Paired replacements in a nanobody designed against a phage tail assembly protein

The starting design is a 124-residue nanobody (VHH) that modelling cannot place reliably on its target, a phage tail assembly protein from Aestuariivirga sp. All structures and binding effects described here are computed, and none has been checked by experiment.

Target sequence, possibly a single domain: MTDTARVKLVRPFRVEERMITEVTIRRPKVRDLRALEKVREPGVTELDQSIAMTATLCDLSTEAMDEMDAADFAAVSVVLGSFLPKAPA

Starting binder sequence: EVQLVESGGGLVQPGGSLRLSCAASGFFILVFLNIGWVRRAPGKGEELVARIEVGYWSTSYADSVKGRFTISADISKNTAYLQMNSLRVEDTAVYYCAKLRSSDSDSVSNVEYWGQGTLVTVSS

Modelled complex:
Amino acid sequence: MTDTARVKLVRPFRVEERMITEVTIRRPKVRDLRALEKVREPGVTELDQSIAMTATLCDLSTEAMDEMDAADFAAVSVVLGSFLPKAPA
Amino acid sequence: EVQLVESGGGLVQPGGSLRLSCAASGFFILVFLNIGWVRRAPGKGEELVARIEVGYWSTSYADSVKGRFTISADISKNTAYLQMNSLRVEDTAVYYCAKLRSSDSDSVSNVEYWGQGTLVTVSS
């Protein structure tokens, strides 16, 4: 199970009729990196990009991500950072 | 309120080492964020000495410090670091942690938020 990681949320949240208690994060593919580059525009912040990538890899909408506790999002960001390729030297 | 608080500065002999820390508050150091270190030496302008893009972990260094300084960041601690080795007298400066707007520029005009600064003095 090296292609995904689970992060149990400290503060579960509700999206419609579901209670989200954990998120499963998959490793990004080239398609995901390409999609992120397409949304790079003036006014789009690094936070917006982080949210968009995280939502995609967790199979959640960005609207759902808006309901996640910020500290839980930071914990998920640690895992996302471990999945991203290191830039060549 | 956004704050960047540096620590770890001080007096050190040439050839010595220091590690600067930058604790962030009011925002999270997250994937895709750009953090840097800018120094201001006496009688000189501002120089961006190091930059890191969190997540990809790509780094950029000024030629004056390349091979001697290493920037890093720890998302879980909301903290960035600058490891300074083989220090020289010309490294004497006030060092500022900086949140940068993007990875597109190494100019100090790219700084979005400035830290308070910590003094590093390299002297015999």

Numbering is sequential along each chain and follows no antibody scheme. Each step makes two replacements in the baseline, the best design so far, and is judged against it, so the outcome belongs to the pair.

Step 1 is p.Phe32Val/p.Leu33Arg, at adjacent CDR1 positions whose original contacts are unknown. The modelled interface is likely worse than that of the baseline, and the pair is dropped. The variant trades a ring for a small branched side chain and adds a positive charge, but its placement is too uncertain to show which matters.

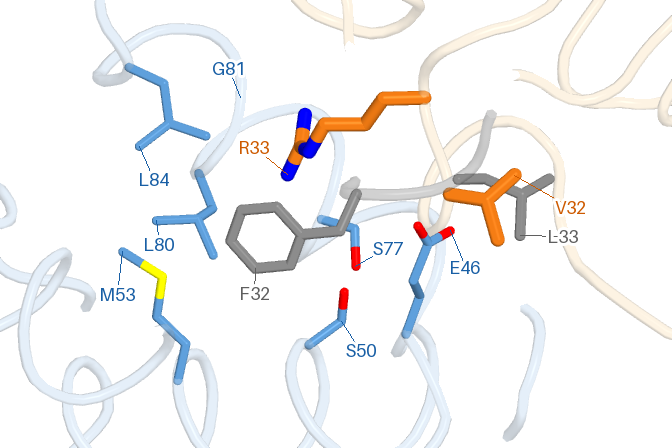
Close-up of p.Phe32Val/p.Leu33Arg, with old side chains gray, new ones orange and target residues, including Glu46, Ser50 and Met53, blue. Here and below, any dashes link polar atoms that lie close in one sampled model; some don't hold up in repeat predictions, and the text doesn't count them.

Step 2, p.Phe32Ile/p.Arg101Tyr, alters CDR1 and CDR3 residues with no assignable partners. It seems to hurt predicted binding and is set aside. Isoleucine keeps position 32 hydrophobic without a ring, and tyrosine removes a charge, but no dependable contacts explain the result.

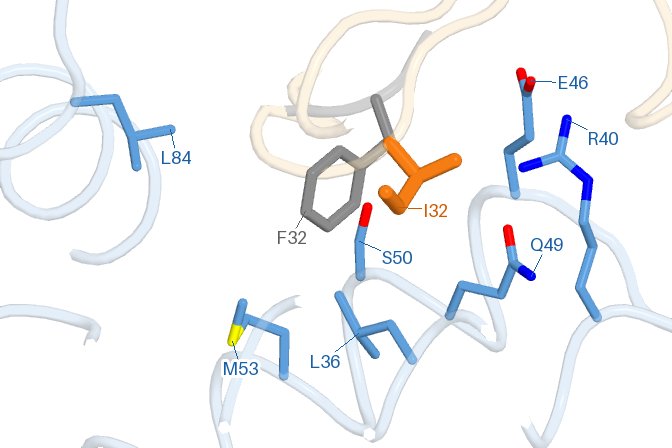
Replacement p.Phe32Ile, with target Leu36, Gln49, Ser50 and Met53.

Step 3, p.Asn34Asp/p.Gly55His, changes a CDR1 amide and a CDR2 glycine, again without known contacts. The mutant's computed binding is diminished, and the baseline stands. Its position remains unresolved, so the effects of the added acid and the bulkier loop cannot be traced.

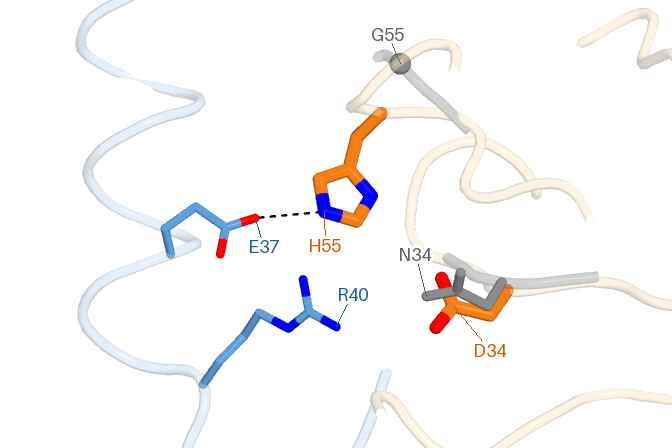
Replacements p.Asn34Asp/p.Gly55His with target Glu37 and Arg40, the old binder overlaid on the new pose.

Step 4, p.Phe28Ser/p.Ser58Tyr, removes a ring from CDR1 and adds one to CDR2, at sites with undetermined partners. The expected affinity trails that of the baseline, and neither replacement is kept. The model again offers no trustworthy arrangement to interpret.

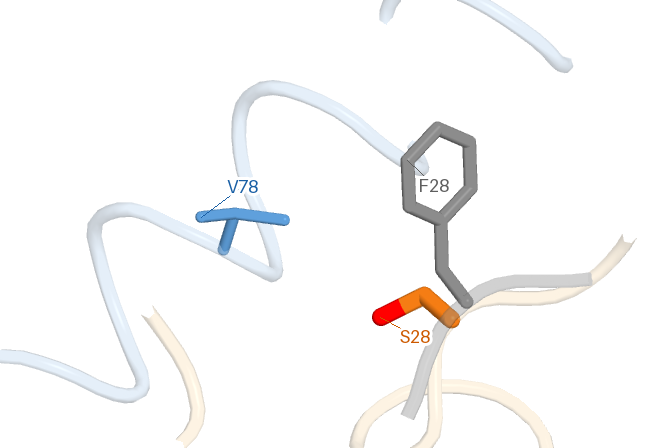
Replacement p.Phe28Ser with target Val78, the old binder overlaid on the new pose.

Step 5 makes the change p.Gly55Ala/p.Leu100Asp in CDR2 and CDR3, where the original contacts are likewise undefined. The predicted outcome for binding is a decline, leaving the starting design in place. Alanine restricts the backbone and aspartate replaces a hydrophobic group with a charge, but the uncertain complex implicates neither in particular.

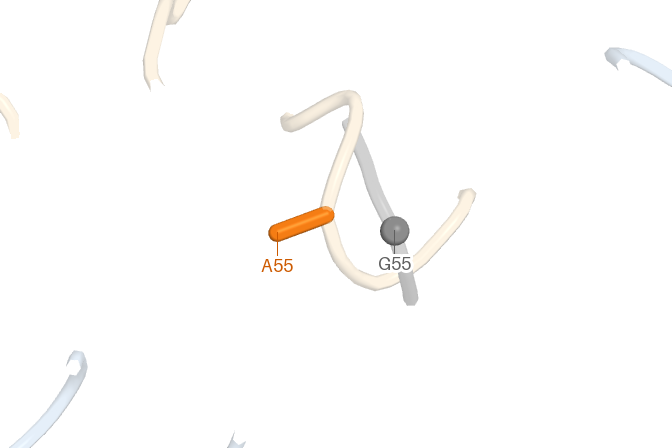
Replacement p.Gly55Ala, the old binder overlaid on the new pose, with no target residue near enough to draw.

Step 6, p.Val31Pro/p.Tyr56Phe, replaces CDR1 and CDR2 residues that have no established partners. The modelled interface is likely better than that of the baseline, and both replacements are carried forward. The binder now has a defined position. Its Pro31 rests on target Leu80 and accepts a backbone hydrogen bond from Ser50. Its Phe56 lies among target Leu33, Leu36, Leu84 and Pro85, with a main-chain hydrogen bond to the Ala87 backbone. Proline may stiffen CDR1 in a suitable shape, while a ring without a hydroxyl may better suit the nonpolar patch.

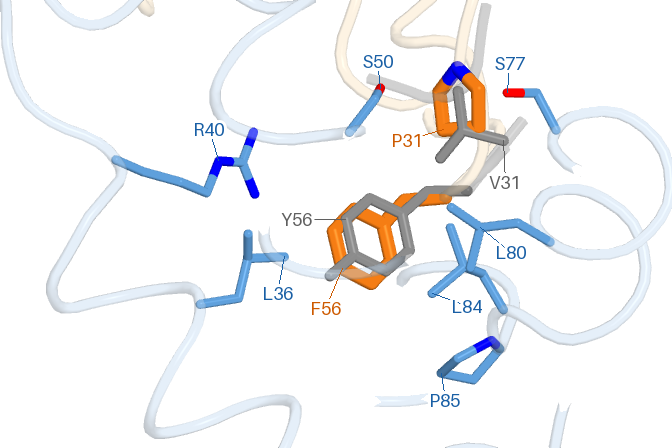
Replacements p.Val31Pro/p.Tyr56Phe, with target Leu36, Ser50, Leu80, Leu84 and Pro85.

Step 7 is p.Phe28Leu/p.Trp57His. Binder Phe28 lies against target Ala74, while binder Trp57 leans on target Lys86 and hydrogen-bonds to the Gly81 backbone. The pair seems to help predicted binding greatly and joins the baseline. Leu28 only grazes target Ala70 and Ala74, as His57 does target Lys86 and Ala87. Elsewhere, binder Gly55 gains a backbone hydrogen bond to target Lys86, and framework Ile75 meets target Ser77. The smaller side chains may let the rest of the binder settle, since their own contacts explain little.

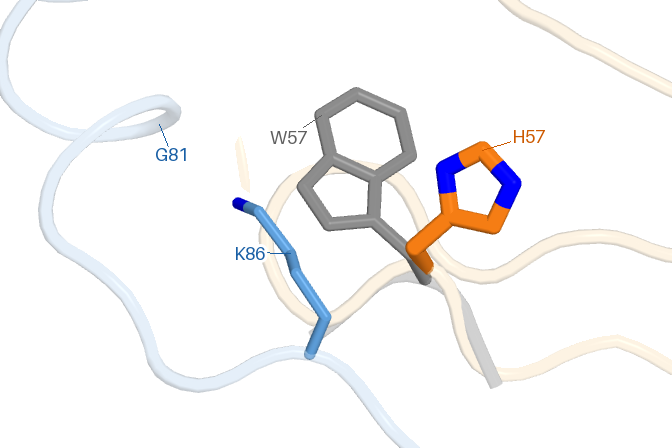
Replacement p.Trp57His, with target Gly81 and Lys86.

Step 8 is p.Asn34Tyr/p.Phe56Trp. Binder Asn34 has no persistent partner, whereas Phe56 occupies the target's leucine-rich patch. Predicted binding is diminished in this mutant, which is discarded. Tyr34 merely brushes target Arg40 and Glu46, and Trp56 keeps the backbone bond and most of the packing but loses target Leu36. The larger indole may fit the patch less closely.

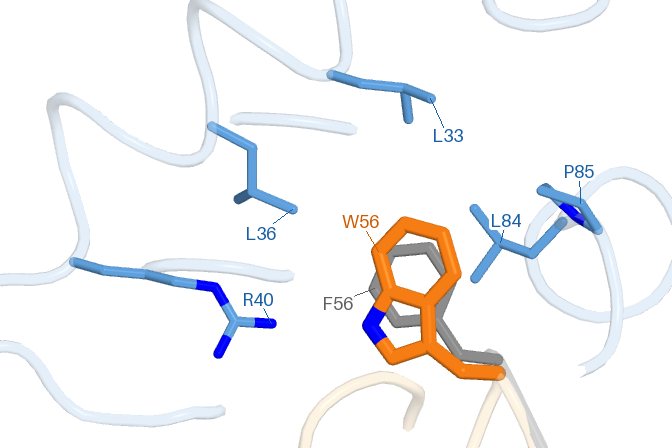
Replacement p.Phe56Trp, with target Leu33, Leu36, Leu84 and Pro85.

Step 9 is p.Leu28Met/p.Leu33Arg. Binder Leu28 skims target Ala70 and Ala74, and binder Leu33 lies against target Glu46. The computed affinity exceeds that of the baseline, and the pair is adopted. Met28 packs against target Phe73 and Ala74, while Arg33 adds a salt bridge to Glu46, which also gains hydrogen bonds from binder Asn34. Framework Ser76 meets target Val78, although binder Leu30 and Ile75 leave target Leu47 and Ser77, respectively. A cation plausibly suits the acidic Glu46 better than leucine does, but it is no guarantee: the same arginine accompanied a predicted loss in step 1, alongside Val32 and without Pro31.

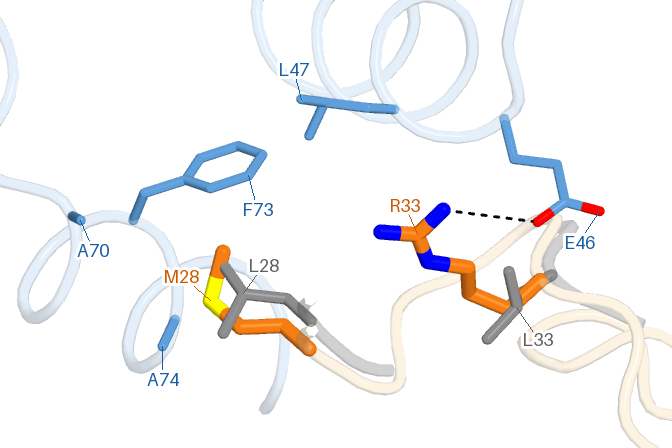
Replacements p.Leu28Met/p.Leu33Arg, with target Glu46, Phe73 and Ala74.

Step 10 makes the change p.Pro31Met/p.Leu100Lys. In this baseline, binder Pro31 contacts target Leu80 and Leu84, and binder Leu100 hardly reaches target Glu46. The predicted outcome is a steep decline in binding, and the baseline is retained. The binder can no longer be placed reliably. Loss of proline's backbone constraint is a plausible cause, though the lysine may also disturb CDR3.

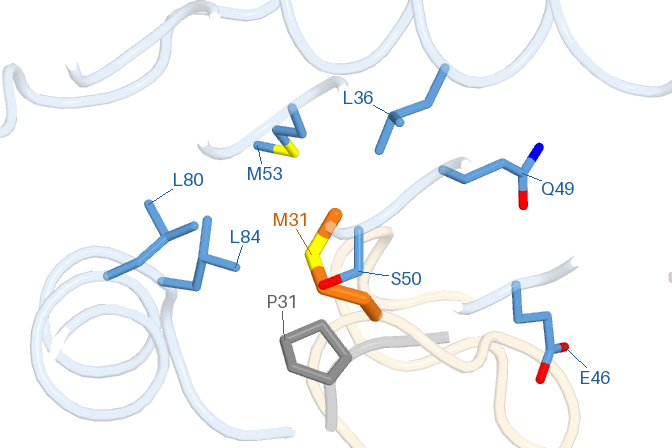
Replacement p.Pro31Met, with target Ser50, Leu80 and Leu84.

Step 11 is p.Met28Leu/p.His57Glu. Binder Met28 touches target Phe73 and Ala74, and binder His57 rests on target Lys86. The modelled interface is likely better than that of the baseline, so this variant takes its place. Leu28 retains only the Ala74 contact, and Glu57 still lies against Lys86. An acid beside that lysine may be electrostatically favorable, although no salt bridge is seen.

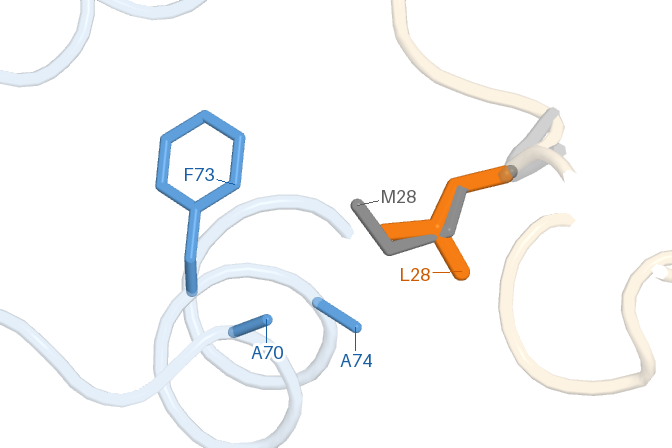
Replacement p.Met28Leu, with target Ala70, Phe73 and Ala74.

Step 12, p.Arg33Asn/p.Asn34Tyr, changes two binder residues that hold target Glu46, Arg33 by a salt bridge and Asn34 by backbone and side-chain hydrogen bonds. It seems to hurt computed binding and is not kept. Asn33 offers a neutral hydrogen bond to Glu46, and Tyr34 makes only glancing contact with it. The thinner polar network around the carboxylate probably accounts for the loss.

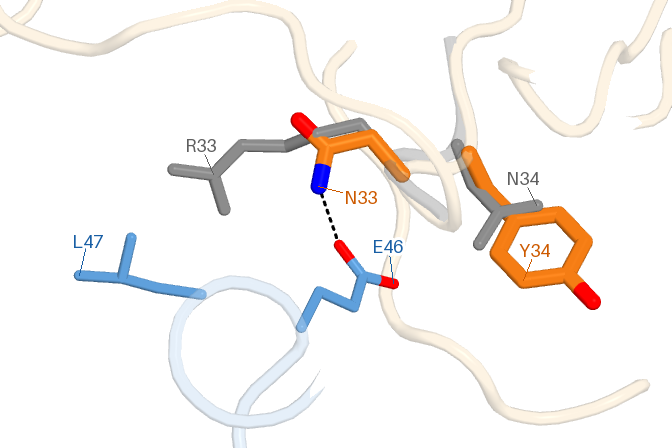
Replacements p.Arg33Asn/p.Asn34Tyr, with target Glu46 and Leu47.

Step 13, p.Ser58Gly/p.Ser102Phe, replaces serines that lightly touch target Ala87 and Glu46, respectively. The mutant's expected binding is diminished, and both serines stay. Gly58 remains marginal, while Phe102 packs against target Arg40 and Glu46 and makes a backbone hydrogen bond to the latter. These added contacts do not explain the result; the ring might screen charged groups from water, or glycine might loosen CDR2.

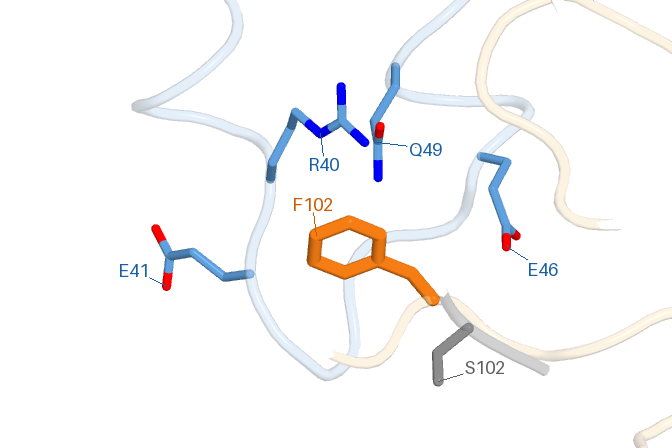
Replacement p.Ser102Phe, with target Arg40, Glu41, Glu46 and Gln49.

Step 14 is p.Phe32Val/p.Phe56Glu. Binder Phe32 sits among target Leu36, Gln49, Ser50, Met53 and Leu84, and binder Phe56 covers the adjoining leucine-rich patch. The predicted affinity falls far behind that of the baseline, and the pair is rejected. No reliable binding geometry remains. Valine probably underfills the first site, and glutamate would bring a charge into the nonpolar second one.

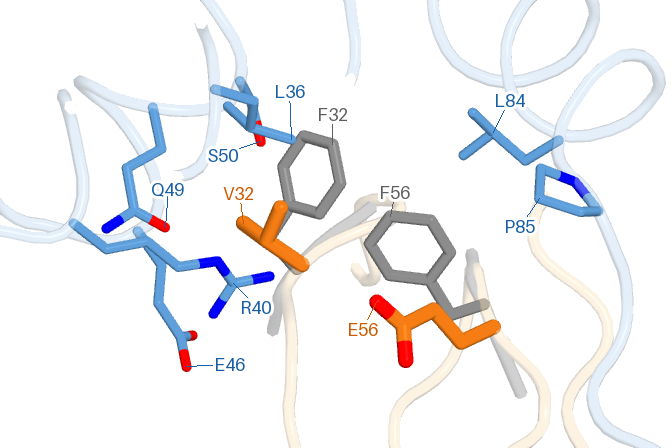
Replacements p.Phe32Val/p.Phe56Glu, with target Leu36, Gln49, Leu84 and Pro85.

Step 15 makes the change p.Arg33Ser/p.Glu53Gln, at binder residues that form salt bridges with target Glu46 and Arg40, respectively. The computed outcome is a large decline in binding, so the baseline holds. Ser33 scarcely reaches Glu46, and Gln53 has no lasting partner. Binder Leu30 gains packing against target Leu47 and Ser50, apparently too little to offset the loss of both charge pairs.

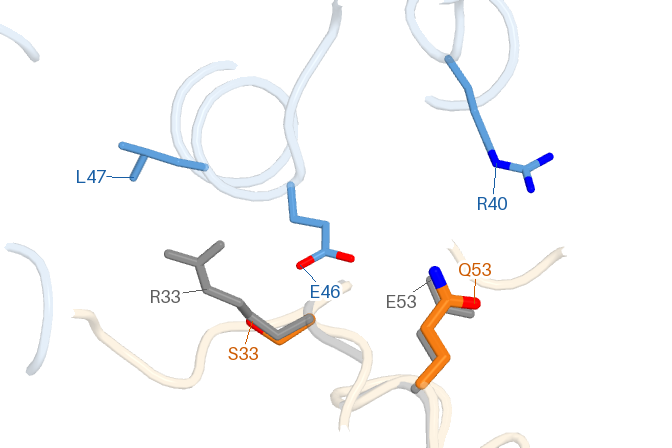
Replacements p.Arg33Ser/p.Glu53Gln, with target Arg40, Glu46 and Leu47.

Step 16 is p.Pro31Ala/p.Leu100Ile. Binder Pro31 contacts target Leu80 and hydrogen-bonds through its backbone to Ser50, while binder Leu100 sits at the fringe of target Glu46. The modelled interface is likely far worse than that of the baseline, and the variant is dropped. Its placement is again uncertain. Because isoleucine is a fairly conservative replacement, suspicion falls on losing the proline, but position 100 changes here as it does in step 10, and the two effects remain entangled.

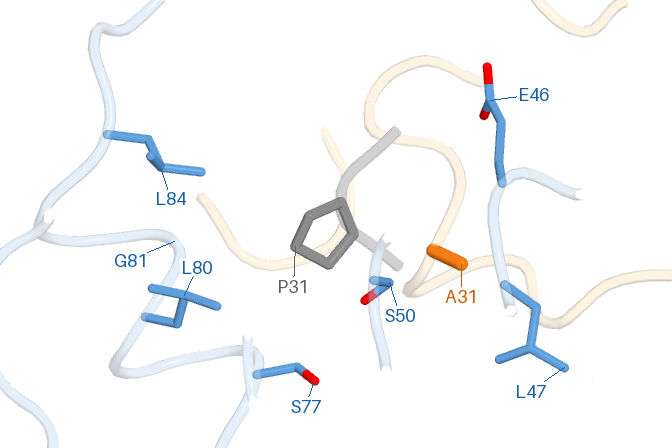
Replacement p.Pro31Ala, with target Ser50, Ser77, Leu80 and Leu84.

Step 17 is p.Leu28Trp/p.Phe56Tyr. Binder Leu28 rests on target Ala74, and binder Phe56 on target Leu33, Leu36, Leu84 and Pro85. The pair seems to hurt predicted binding and is left out. Trp28 reaches no new partner, and Tyr56 keeps its backbone bond but loses target Leu36, as tryptophan did. Binder Ser102 gains a hydrogen bond to target Glu46, which apparently does not compensate for a poorer fit at one or both replaced sites.

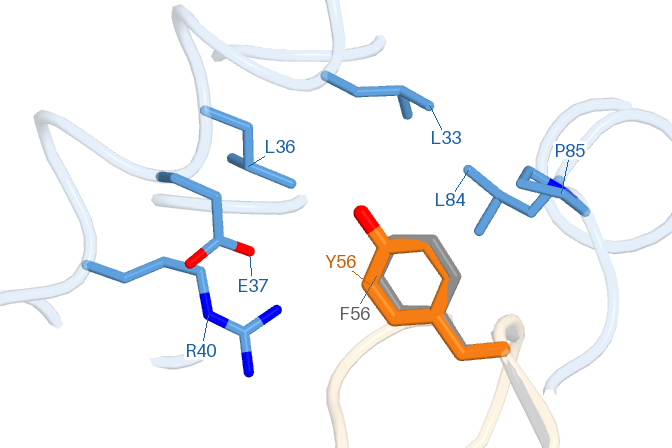
Replacement p.Phe56Tyr, with target Leu33, Leu36, Leu84 and Pro85.

The best design overall is that of step 11, which is predicted to bind far better than the start and has a confidently modelled interface. It differs from the start by p.Phe28Leu/p.Val31Pro/p.Leu33Arg/p.Tyr56Phe/p.Trp57Glu.

Final binder sequence: EVQLVESGGGLVQPGGSLRLSCAASGFLILPFRNIGWVRRAPGKGEELVARIEVGFESTSYADSVKGRFTISADISKNTAYLQMNSLRVEDTAVYYCAKLRSSDSDSVSNVEYWGQGTLVTVSS

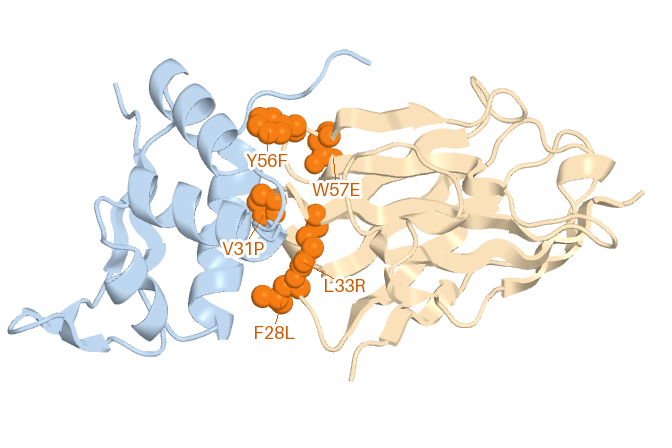
The whole final complex, with the target pale blue, the binder pale orange and side chains that differ from the start as orange spheres.

The predictions favor a binder that grips this target mainly through CDR1 and CDR2, although paired replacements leave each residue's share an inference. At the hydrophobic center they favor phenylalanine at binder positions 32 and 56, both against target Leu36 and Leu84, and proline at 31 beside target Ser50 and Leu80. Next to this center they favor complementary polar groups: binder Arg33, Asn34 and Lys99 around target Glu46, and binder Glu53 opposite target Arg40. At the edges, moderately sized side chains do well, with leucine at 28 on target Ala74 and glutamate at 57 beside target Lys86. Further support comes from the backbone bonds of binder Gly55 and Phe56 to target Lys86 and Ala87, from binder Leu30 on target Phe73, and from framework Ile75 and Ser76 on the helix bearing target Val78.

The predictions disfavor variants that give up Pro31, shrink Phe32, enlarge or charge position 56, or remove the salt bridges at 33 and 53. They also argue against bulky aromatics at binder positions 28, 34, 57 and 102, even where the extra bulk adds contact with the target.